The nanobody studied here covers a patch of strands and adjoining loops on a STAS/SEC14 domain-containing protein from Flammeovirga. That surface combines hydrophobic side chains with exposed polar and charged ones. Nothing has been tested at the bench: all structures and effects on binding are computed.

Target sequence, possibly one domain of the protein: MEYELVYQSEYITNFWNAPNKILRTIWTTPISMPEEVYRQEVLSHLDITQKYAPQGMLVDSKNAYYNVMPETQDWINQKFVGVVADIGLTKVAWIVSEDFFAQISFDQFIDDAKDQQALKIQYFTNNEEAIEWLLK

Starting nanobody: QVQLQESGGGLVQSGGSLRLSCAASRNILSKFDFGWYRQAPGNQRELVASIFSDGSTKYVDSVKGRFTISRDIAENTVYLQMNSLNPEDTAVYYCKGQYVTPDSVDEYWGKGTQVTVSS

Here is the predicted structure of the unmutated complex.
């Protein structure tokens, strides 16, 4: 599959596959960073998501080490709900983080997002399996 | 294998200027993203400025207008021009190179160069 680089910062890189409407986002956050900067990156991710209106997303957190605080988890879910309601997103594949505690912090807001009935979210450790699932 | 080597650090008076260099061992500047980070004693390493493979740049608020990141692709070197230095800028400065593809993240760090700003 061919991807176009459509957004880049120090902490996220977004690739777009137009034929299948897949947005692929790689997070590269350190263990510690300013909360304000993290929230700005989340908003950037959501802005790109709204702009491209993907049918499927791959969120690659393999190299994402930042532990998301409970207040920020709730904030992410509220922002995500608003964006999902405006687009035709049906599937999110989540590549699990190599950092156990970072992944636990992601699990909290992913579990809340699974309560949104029109959206399927599934965990993977392998990019090929995640893409295969997104294309079904 | 990529190696990064910083140079240009030293002792400078408050209000002074320094230019840091980061020389890459391979011709990678048009492909990799580069960042300057700094770490003061007792603090976590923090991003200062980035230059991406497309040439675009970003800065943290505390250095905007005082620091400029740039590169010379032919010389395989990334620079950080630091003007109007103050004691809060005292730290070890590190160069980082990063190459992100859909399937992999490659990351390389230099060994760092000390910058000390005296009052």
């Amino acid at each position: 599959m061919e991807y176009e680089l459509v957004y880049q910062s120090e902490y996220i890189t977004n690739f777009w596959n137009a034929p299948n409407k897949i947005l692929r986002t790689i997070w590269t956050t350190p263990i510690s960073m300013p909360e304000e900067v993290y929230r700005q990156e989340v908003l950037s991710h959501l802005d790109i998501t709204q702009k491209y209106a993907p049918q499927g997303m791959l969120v690659d957190s393999k190299n994402a080490y930042y532990n998301v605080m409970p207040e920020t988890q709730d904030w992410i879910n509220q922002k995500f709900v608003g964006v999902v309601a405006d687009i035709g997103l049906t599937k999110v594949a989540w590549i699990v983080s190599e950092d156990f505690f970072a992944q636990i912090s992601f699990d909290q807001f992913i579990d809340d997002a699974k309560d949104q009935q029109a959206l399927k979210i599934q965990y993977f450790t392998n990019n090929e399996e995640a893409i295969e699932w997104l294309l079904k | 294998q990529v190696q990064l080597q910083e140079s240009g650090g030293g002792l400078v008076q408050s209000g002074g200027s320094l230019r840091l260099s980061c020389a890459a061992s391979r011709n990678i500047l048009s492909k990799f993203d580069f960042g300057w980070y700094r770490q003061a004693p007792g603090n976590q390493r923090e991003l200062v400025a980035s230059i991406f493979s497309d040439g675009s740049t970003k800065y943290v608020d505390s250095v905007k207008g005082r620091f400029t990141i740039s590169r010379d692709i032919a010389e395989n070197t990334v620079y950080l021009q630091m003007n109007s230095l103050n004691p809060e800028d005292t730290a070890v400065y590190y160069c980082k190179g990063q190459y992100v593809t859909p399937d992999s993240v490659d990351e390389y760090w230099g060994k760092g160069t000390q910058v000390t700003v005296s009052s």

Numbering is sequential along each chain and follows no antibody scheme. At the outset, the nanobody's framework, CDR2 and the base of CDR3 surround target Glu10, while the tip of CDR3 lies across target Phe15, Arg24 and Ile26. Each trial makes replacements in the parent, the best design so far, and is compared with it.

## Trial 1: Thr101 and Pro102

T101K and P102L, both in CDR3, are strongly disfavored by the calculation. In the parent, Thr101 grazes target Phe15 and Ile26, while Pro102 rests against target Tyr3, Phe15 and Arg24 and hydrogen-bonds to Arg24 through its backbone. The variant cannot be placed reliably. Leucine may relax a turn that proline holds, or lysine may bring unwelcome charge to a hydrophobic spot.

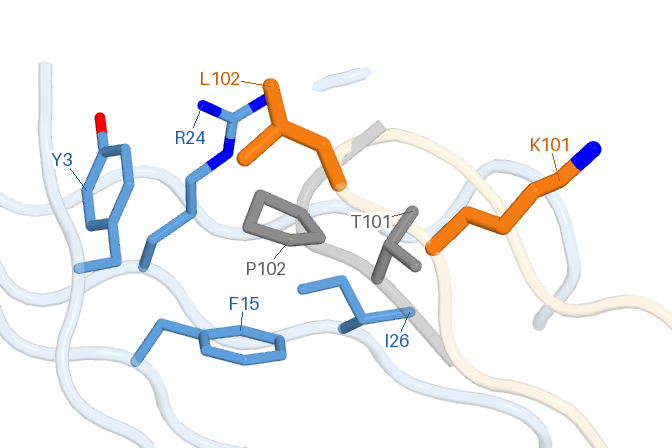
P102L and T101K laid onto the parent's pose near target Tyr3, Phe15, Arg24 and Ile26, with old side chains gray, new ones orange and target residues blue. Each close-up shows one of several predicted models, with close polar atoms joined by dashes; the description keeps to bonds found in a majority of the models.

## Trial 2: Ser50 and Phe52

With S50G and F52H in CDR2, the nanobody is predicted to bind far worse. Ser50 donates a hydrogen bond to target Glu10, and Phe52 lies against target Gln8 and Ser9. Glycine removes the hydroxyl, and histidine offers a smaller, more polar ring. No dependable pose emerges, and either loss could be responsible.

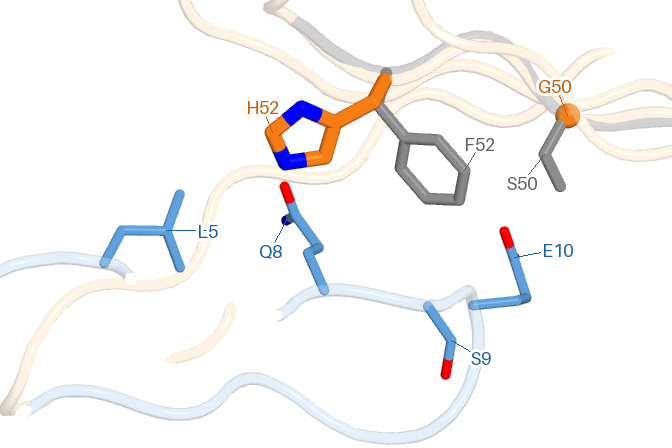
F52H and S50G overlaid on the parent's pose beside target Gln8, Ser9 and Glu10.

## Trial 3: Val100 and Asp103

The calculation disfavors the CDR3 pair V100I and D103L. Val100 fits against target Thr13 and Ile26, and Asp103 forms a salt bridge with target Arg24. The variant's position is uncertain, but leucine cannot pair with a charge, and isoleucine's extra carbon might crowd the valine site.

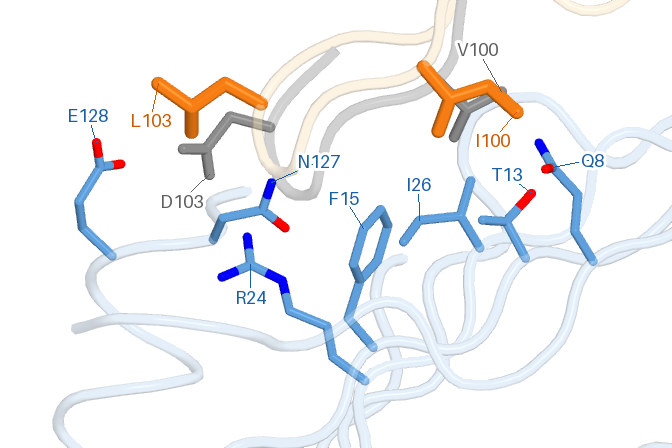
V100I and D103L on the parent's pose, with target Thr13, Arg24 and Ile26.

## Trial 4: Asp33 and Phe52

D33P in CDR1 with F52E in CDR2 is predicted to bind worse, and yields no trustworthy complex. Proline cannot make Asp33's hydrogen bond to target Gln8 and may distort the backbone. Glutamate trades the Phe52 ring for a negative charge near target Glu10, where repulsion is plausible.

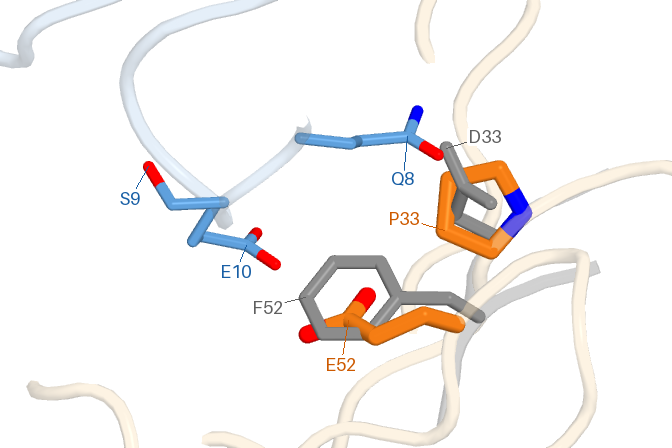
F52E and D33P superimposed on the parent's pose near target Gln8, Ser9 and Glu10.

## Trial 5: Lys58 and Thr101

K58Y in CDR2 and T101Y in CDR3 together are heavily disfavored by the calculation. Lys58 only skims target Tyr7, Gln8 and Ser9, and Thr101 is similarly light on target Phe15 and Ile26. The variant finds no convincing pose. A light contact need not mean there is room for an aromatic ring.

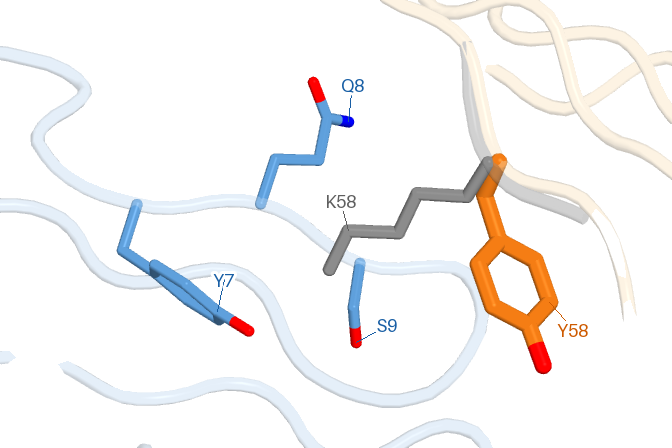
K58Y on the parent's pose next to target Tyr7, Gln8 and Ser9.

## Trial 6: Ser53 and Val105

Much worse binding is predicted for S53D in CDR2 combined with V105Y in CDR3. Ser53 has no lasting contact, whereas Val105 nestles against target Thr28 and Asn63. With no reliable pose to inspect, the cause is open: tyrosine may be too large, or the added negative charge may be unwelcome.

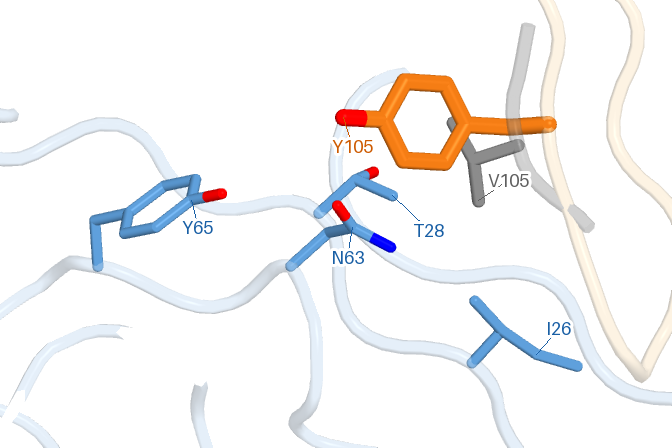
V105Y overlaid on the parent's pose among target Ile26, Thr28, Asn63 and Tyr65.

## Trial 7: Phe52 and Pro102

F52H and P102L, now paired, are predicted to bind far worse. They alter both the CDR2 ring on target Gln8 and Ser9 and the CDR3 proline on target Tyr3, Phe15 and Arg24, leaving the binding mode unresolved. Each has now appeared in two disfavored pairs, but neither has been tried alone.

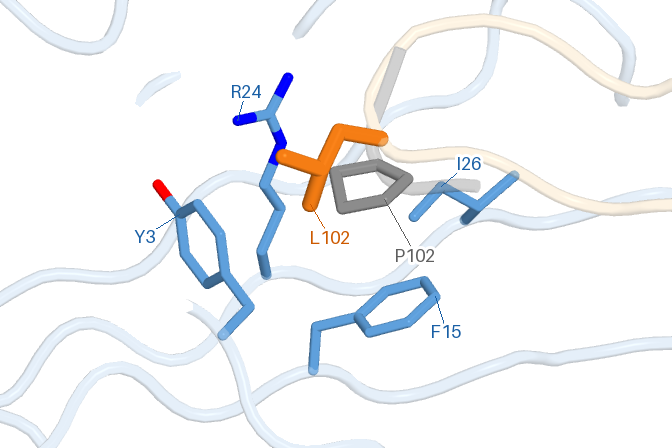
P102L on the parent's pose, facing target Tyr3, Phe15, Arg24 and Ile26.

## Trial 8: Ser50 and Pro102

The calculation strongly disfavors S50D with P102D and gives no credible pose. At position 50, a hydrogen-bond donor to target Glu10 becomes a like charge. At position 102, a carboxylate could in principle attract target Arg24, but it probably suits the rings of target Tyr3 and Phe15 poorly.

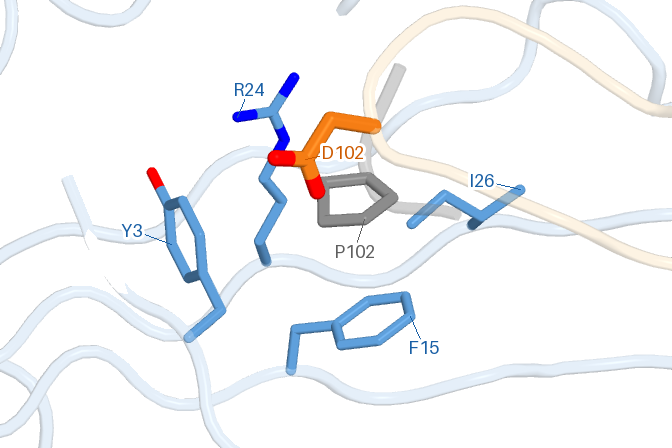
P102D laid onto the parent's pose by target Tyr3, Phe15 and Arg24.

## Trial 9: Leu29 and Lys31

L29A and K31I in CDR1 are favored by the calculation, and the variant becomes the parent. Neither position holds a steady contact with the target before or after, so the contacts do not explain the gain. An indirect effect on loop shape is possible.

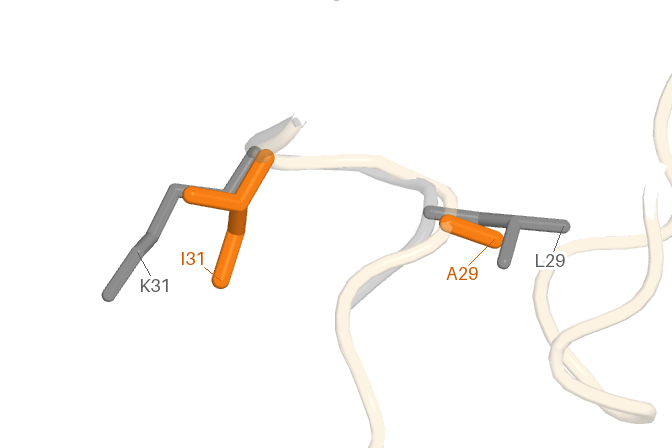
L29A and K31I, with no target residue near enough to draw.

## Trial 10: Asp33 and Val105

Combining D33G in CDR1 with V105N in CDR3 is predicted to make binding much worse, and the pose becomes unreliable. Glycine gives up the hydrogen bond to target Gln8 and loosens the backbone. Asparagine puts a polar amide where valine sits against target Thr28 and Asn63, perhaps spoiling that fit.

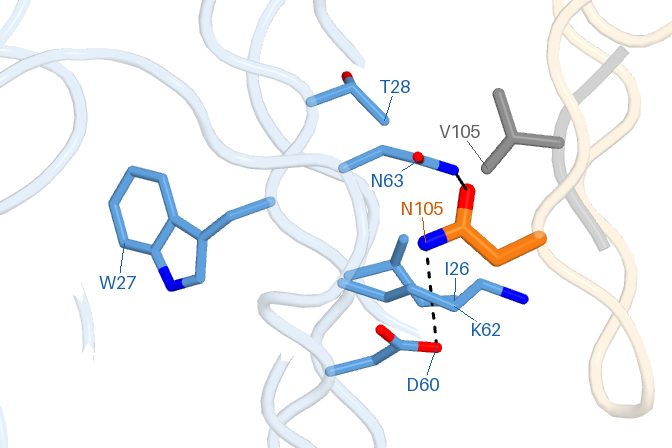
V105N with target Ile26, Thr28 and Asn63 among the surrounding residues.

## Trial 11: Ser50 and Phe52

S50N and F52M in CDR2 are strongly disfavored by the calculation. Asn50 merely brushes target Glu10, and Met52 keeps the contact with target Ser9 but not Gln8. Elsewhere in the nanobody, Asp33 loses its hydrogen bond to Gln8, and Tyr37 and Leu47 no longer press against Glu10. A new hydrogen bond from nanobody Gln98 to target Thr28 does not compensate. The spread of these changes suggests that the nanobody shifts on the surface.

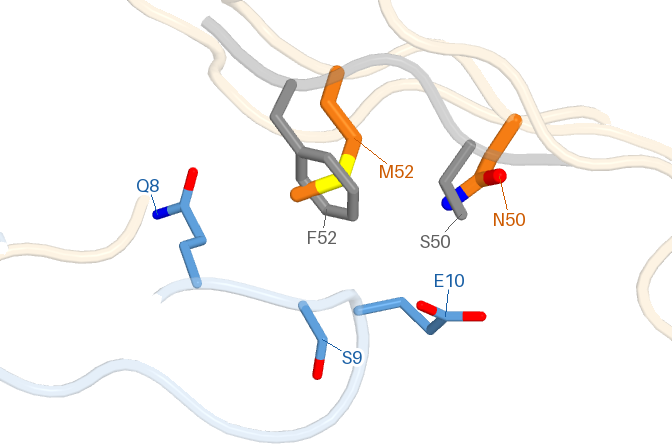
F52M and S50N beside target Gln8, Ser9 and Glu10.

## Trial 12: Ser53 and Glu107

The variant with S53P in CDR2 and E107Q in CDR3 is predicted to bind better and becomes the parent. Neither original residue has a steady contact; now Pro53 lightly meets target Gln8, and Gln107 grazes target Thr28. Such faint contacts explain little. Proline may stiffen CDR2, or removing a negative charge may help against this acidic target.

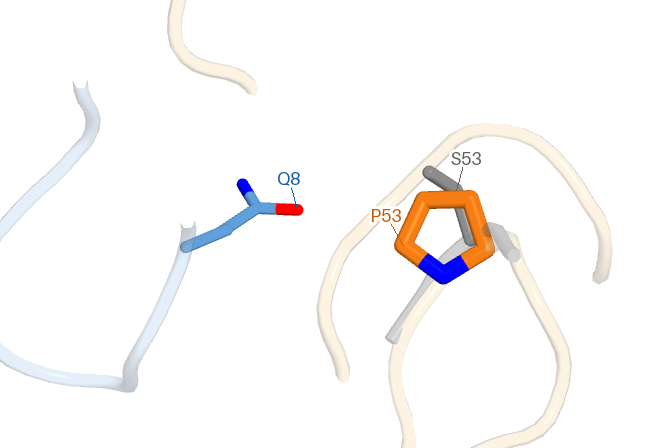
S53P next to target Gln8.

## Trial 13: Asp33, Lys58 and Gln98

D33N, K58N and Q98K, one in each CDR, leave predicted binding about the same, so the parent stays. Where Gln98 only skims target Glu10 and Thr28, Lys98 hydrogen-bonds to the Glu10 backbone and to Thr28, and also leans on Thr28. However, Asn33 retains just a faint contact with target Gln8, Asn58 has no steady contact, and nanobody Tyr37 stops packing against Glu10. Gains and losses may cancel.

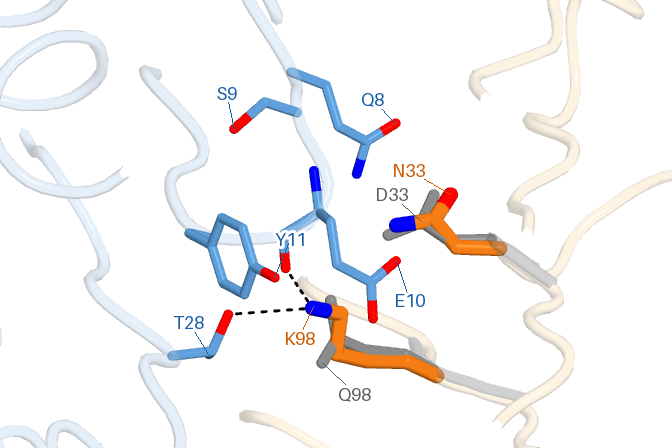
Q98K and D33N with target Gln8, Glu10 and Thr28.

## Trial 14: Val100 and Asp103

V100L and D103Q in CDR3 are predicted to bind far worse, with no dependable pose. Leucine changes the size and branching of the side chain on target Thr13 and Ile26. Glutamine can hydrogen-bond but lacks the charge for a salt bridge with target Arg24. As in trial 3, a larger residue at 100 accompanies a neutral one at 103, so their effects cannot be separated.

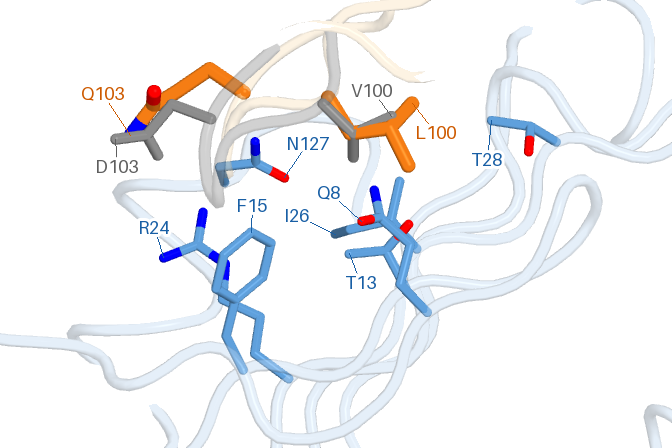
D103Q and V100L overlaid on the parent's pose near target Thr13, Arg24 and Ile26.

## Trial 15: Phe52 and Pro102

The calculation heavily disfavors F52M in CDR2 with P102S in CDR3. Ser102 preserves proline's contacts with target Tyr3, Phe15 and Arg24, including the backbone hydrogen bond. Met52 keeps target Ser9 but loses Gln8 and Glu10, which Phe52 covers in this parent. As in trial 11, nanobody Asp33 loses its bond to Gln8 and Tyr37 its packing on Glu10, while Gln98 gains a bond to target Thr28. The repeated pattern points toward methionine, although serine could also carry a cost.

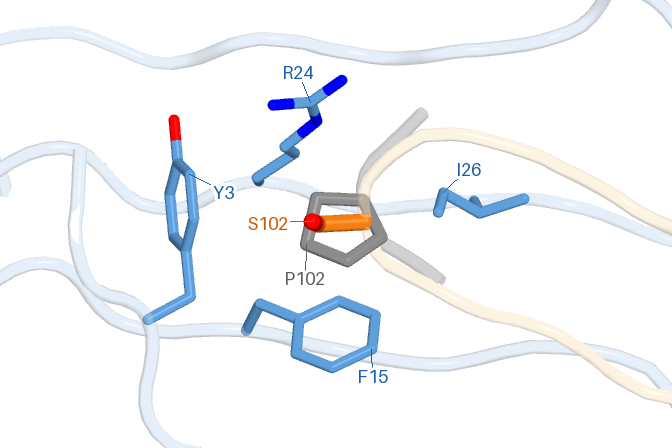
P102S with target Tyr3, Phe15, Arg24 and Ile26.

## Trial 16: Asp33, Tyr99 and Ser104

D33S in CDR1, with Y99R and S104D in CDR3, is favored by the calculation, and all three pass into the parent. Ser33 gives up the hydrogen bond to target Gln8, and positions 99 and 104 have no steady contact before or after. The contacts do not account for the improvement. They do show that this bond is dispensable here, so its loss alone is a weak explanation for earlier setbacks at position 33.

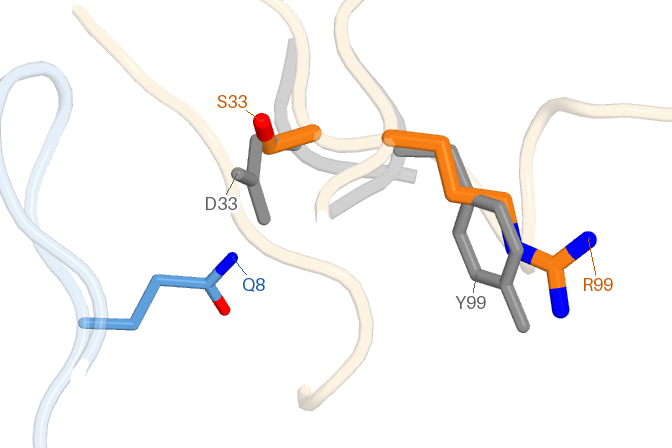
D33S and Y99R, shown with target Gln8.

## Trial 17: Ser50 and Lys58

With S50N and K58S in CDR2, predicted binding is essentially unchanged, and the parent is retained. Asn50 takes over serine's hydrogen bond to target Glu10, while Ser58 drops lysine's slight contact with target Tyr7, Gln8 and Ser9. Asparagine thus appears tolerable with Phe52 present, which casts further suspicion on F52M in trial 11, though the parents differ.

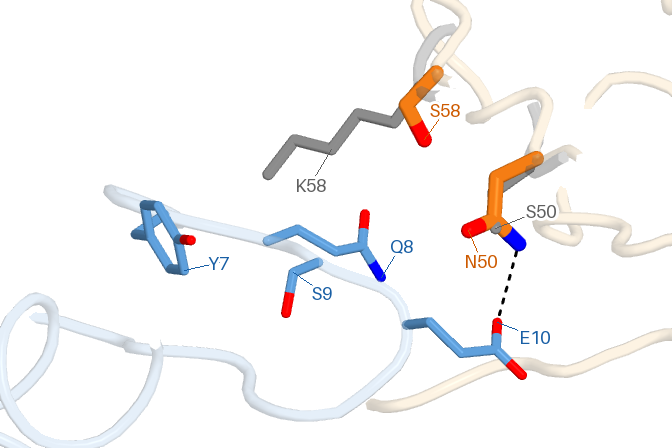
S50N and K58S near target Tyr7, Gln8, Ser9 and Glu10.

## The resulting design

The best design comes from trial 16 and carries L29A, K31I, D33S, S53P, Y99R, S104D and E107Q. It is predicted to bind far better than the starting nanobody, with a confidently modelled interface.

Its sequence: QVQLQESGGGLVQSGGSLRLSCAASRNIASIFSFGWYRQAPGNQRELVASIFPDGSTKYVDSVKGRFTISRDIAENTVYLQMNSLNPEDTAVYYCKGQRVTPDDVDQYWGKGTQVTVSS

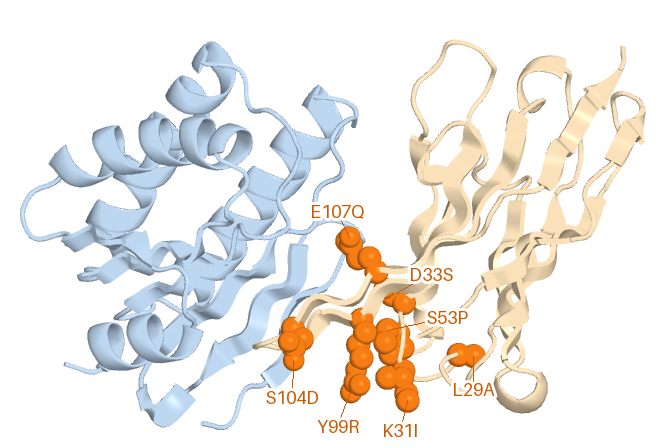
The whole final complex, with the target pale blue, the nanobody pale orange and side chains that differ from the start as orange spheres.

## What this target wants

The predictions favor surrounding target Glu10 with hydrogen-bond donors and a positive charge. Nanobody Tyr37 and Ser50 hydrogen-bond to it, Lys96 forms a salt bridge, Gln98 bonds to its backbone, and Leu47 packs against it and target Tyr11. Position 50 appears to accept serine or asparagine, while position 52 is best left as phenylalanine, covering target Gln8 through Glu10. At the periphery, framework Gln44 rests on target Ser32.

Along CDR3, the calculation favors compact nonpolar residues: Val100 on target Thr13 and Ile26, Pro102 on Tyr3, Phe15 and Arg24, and Val105 on Thr28 and Asn63. Nanobody Asp103 supplies the charge for target Arg24 and, in the final design, a hydrogen bond to target Asn127.

The predictions argue against acidic residues near target Glu10, bulkier side chains at nanobody positions 100 to 102 and 105, and loss of the charge at 103, with the caveat that no replacement is tested alone. The favored variants all preserve these core residues and change positions at the edge of the interface or away from it.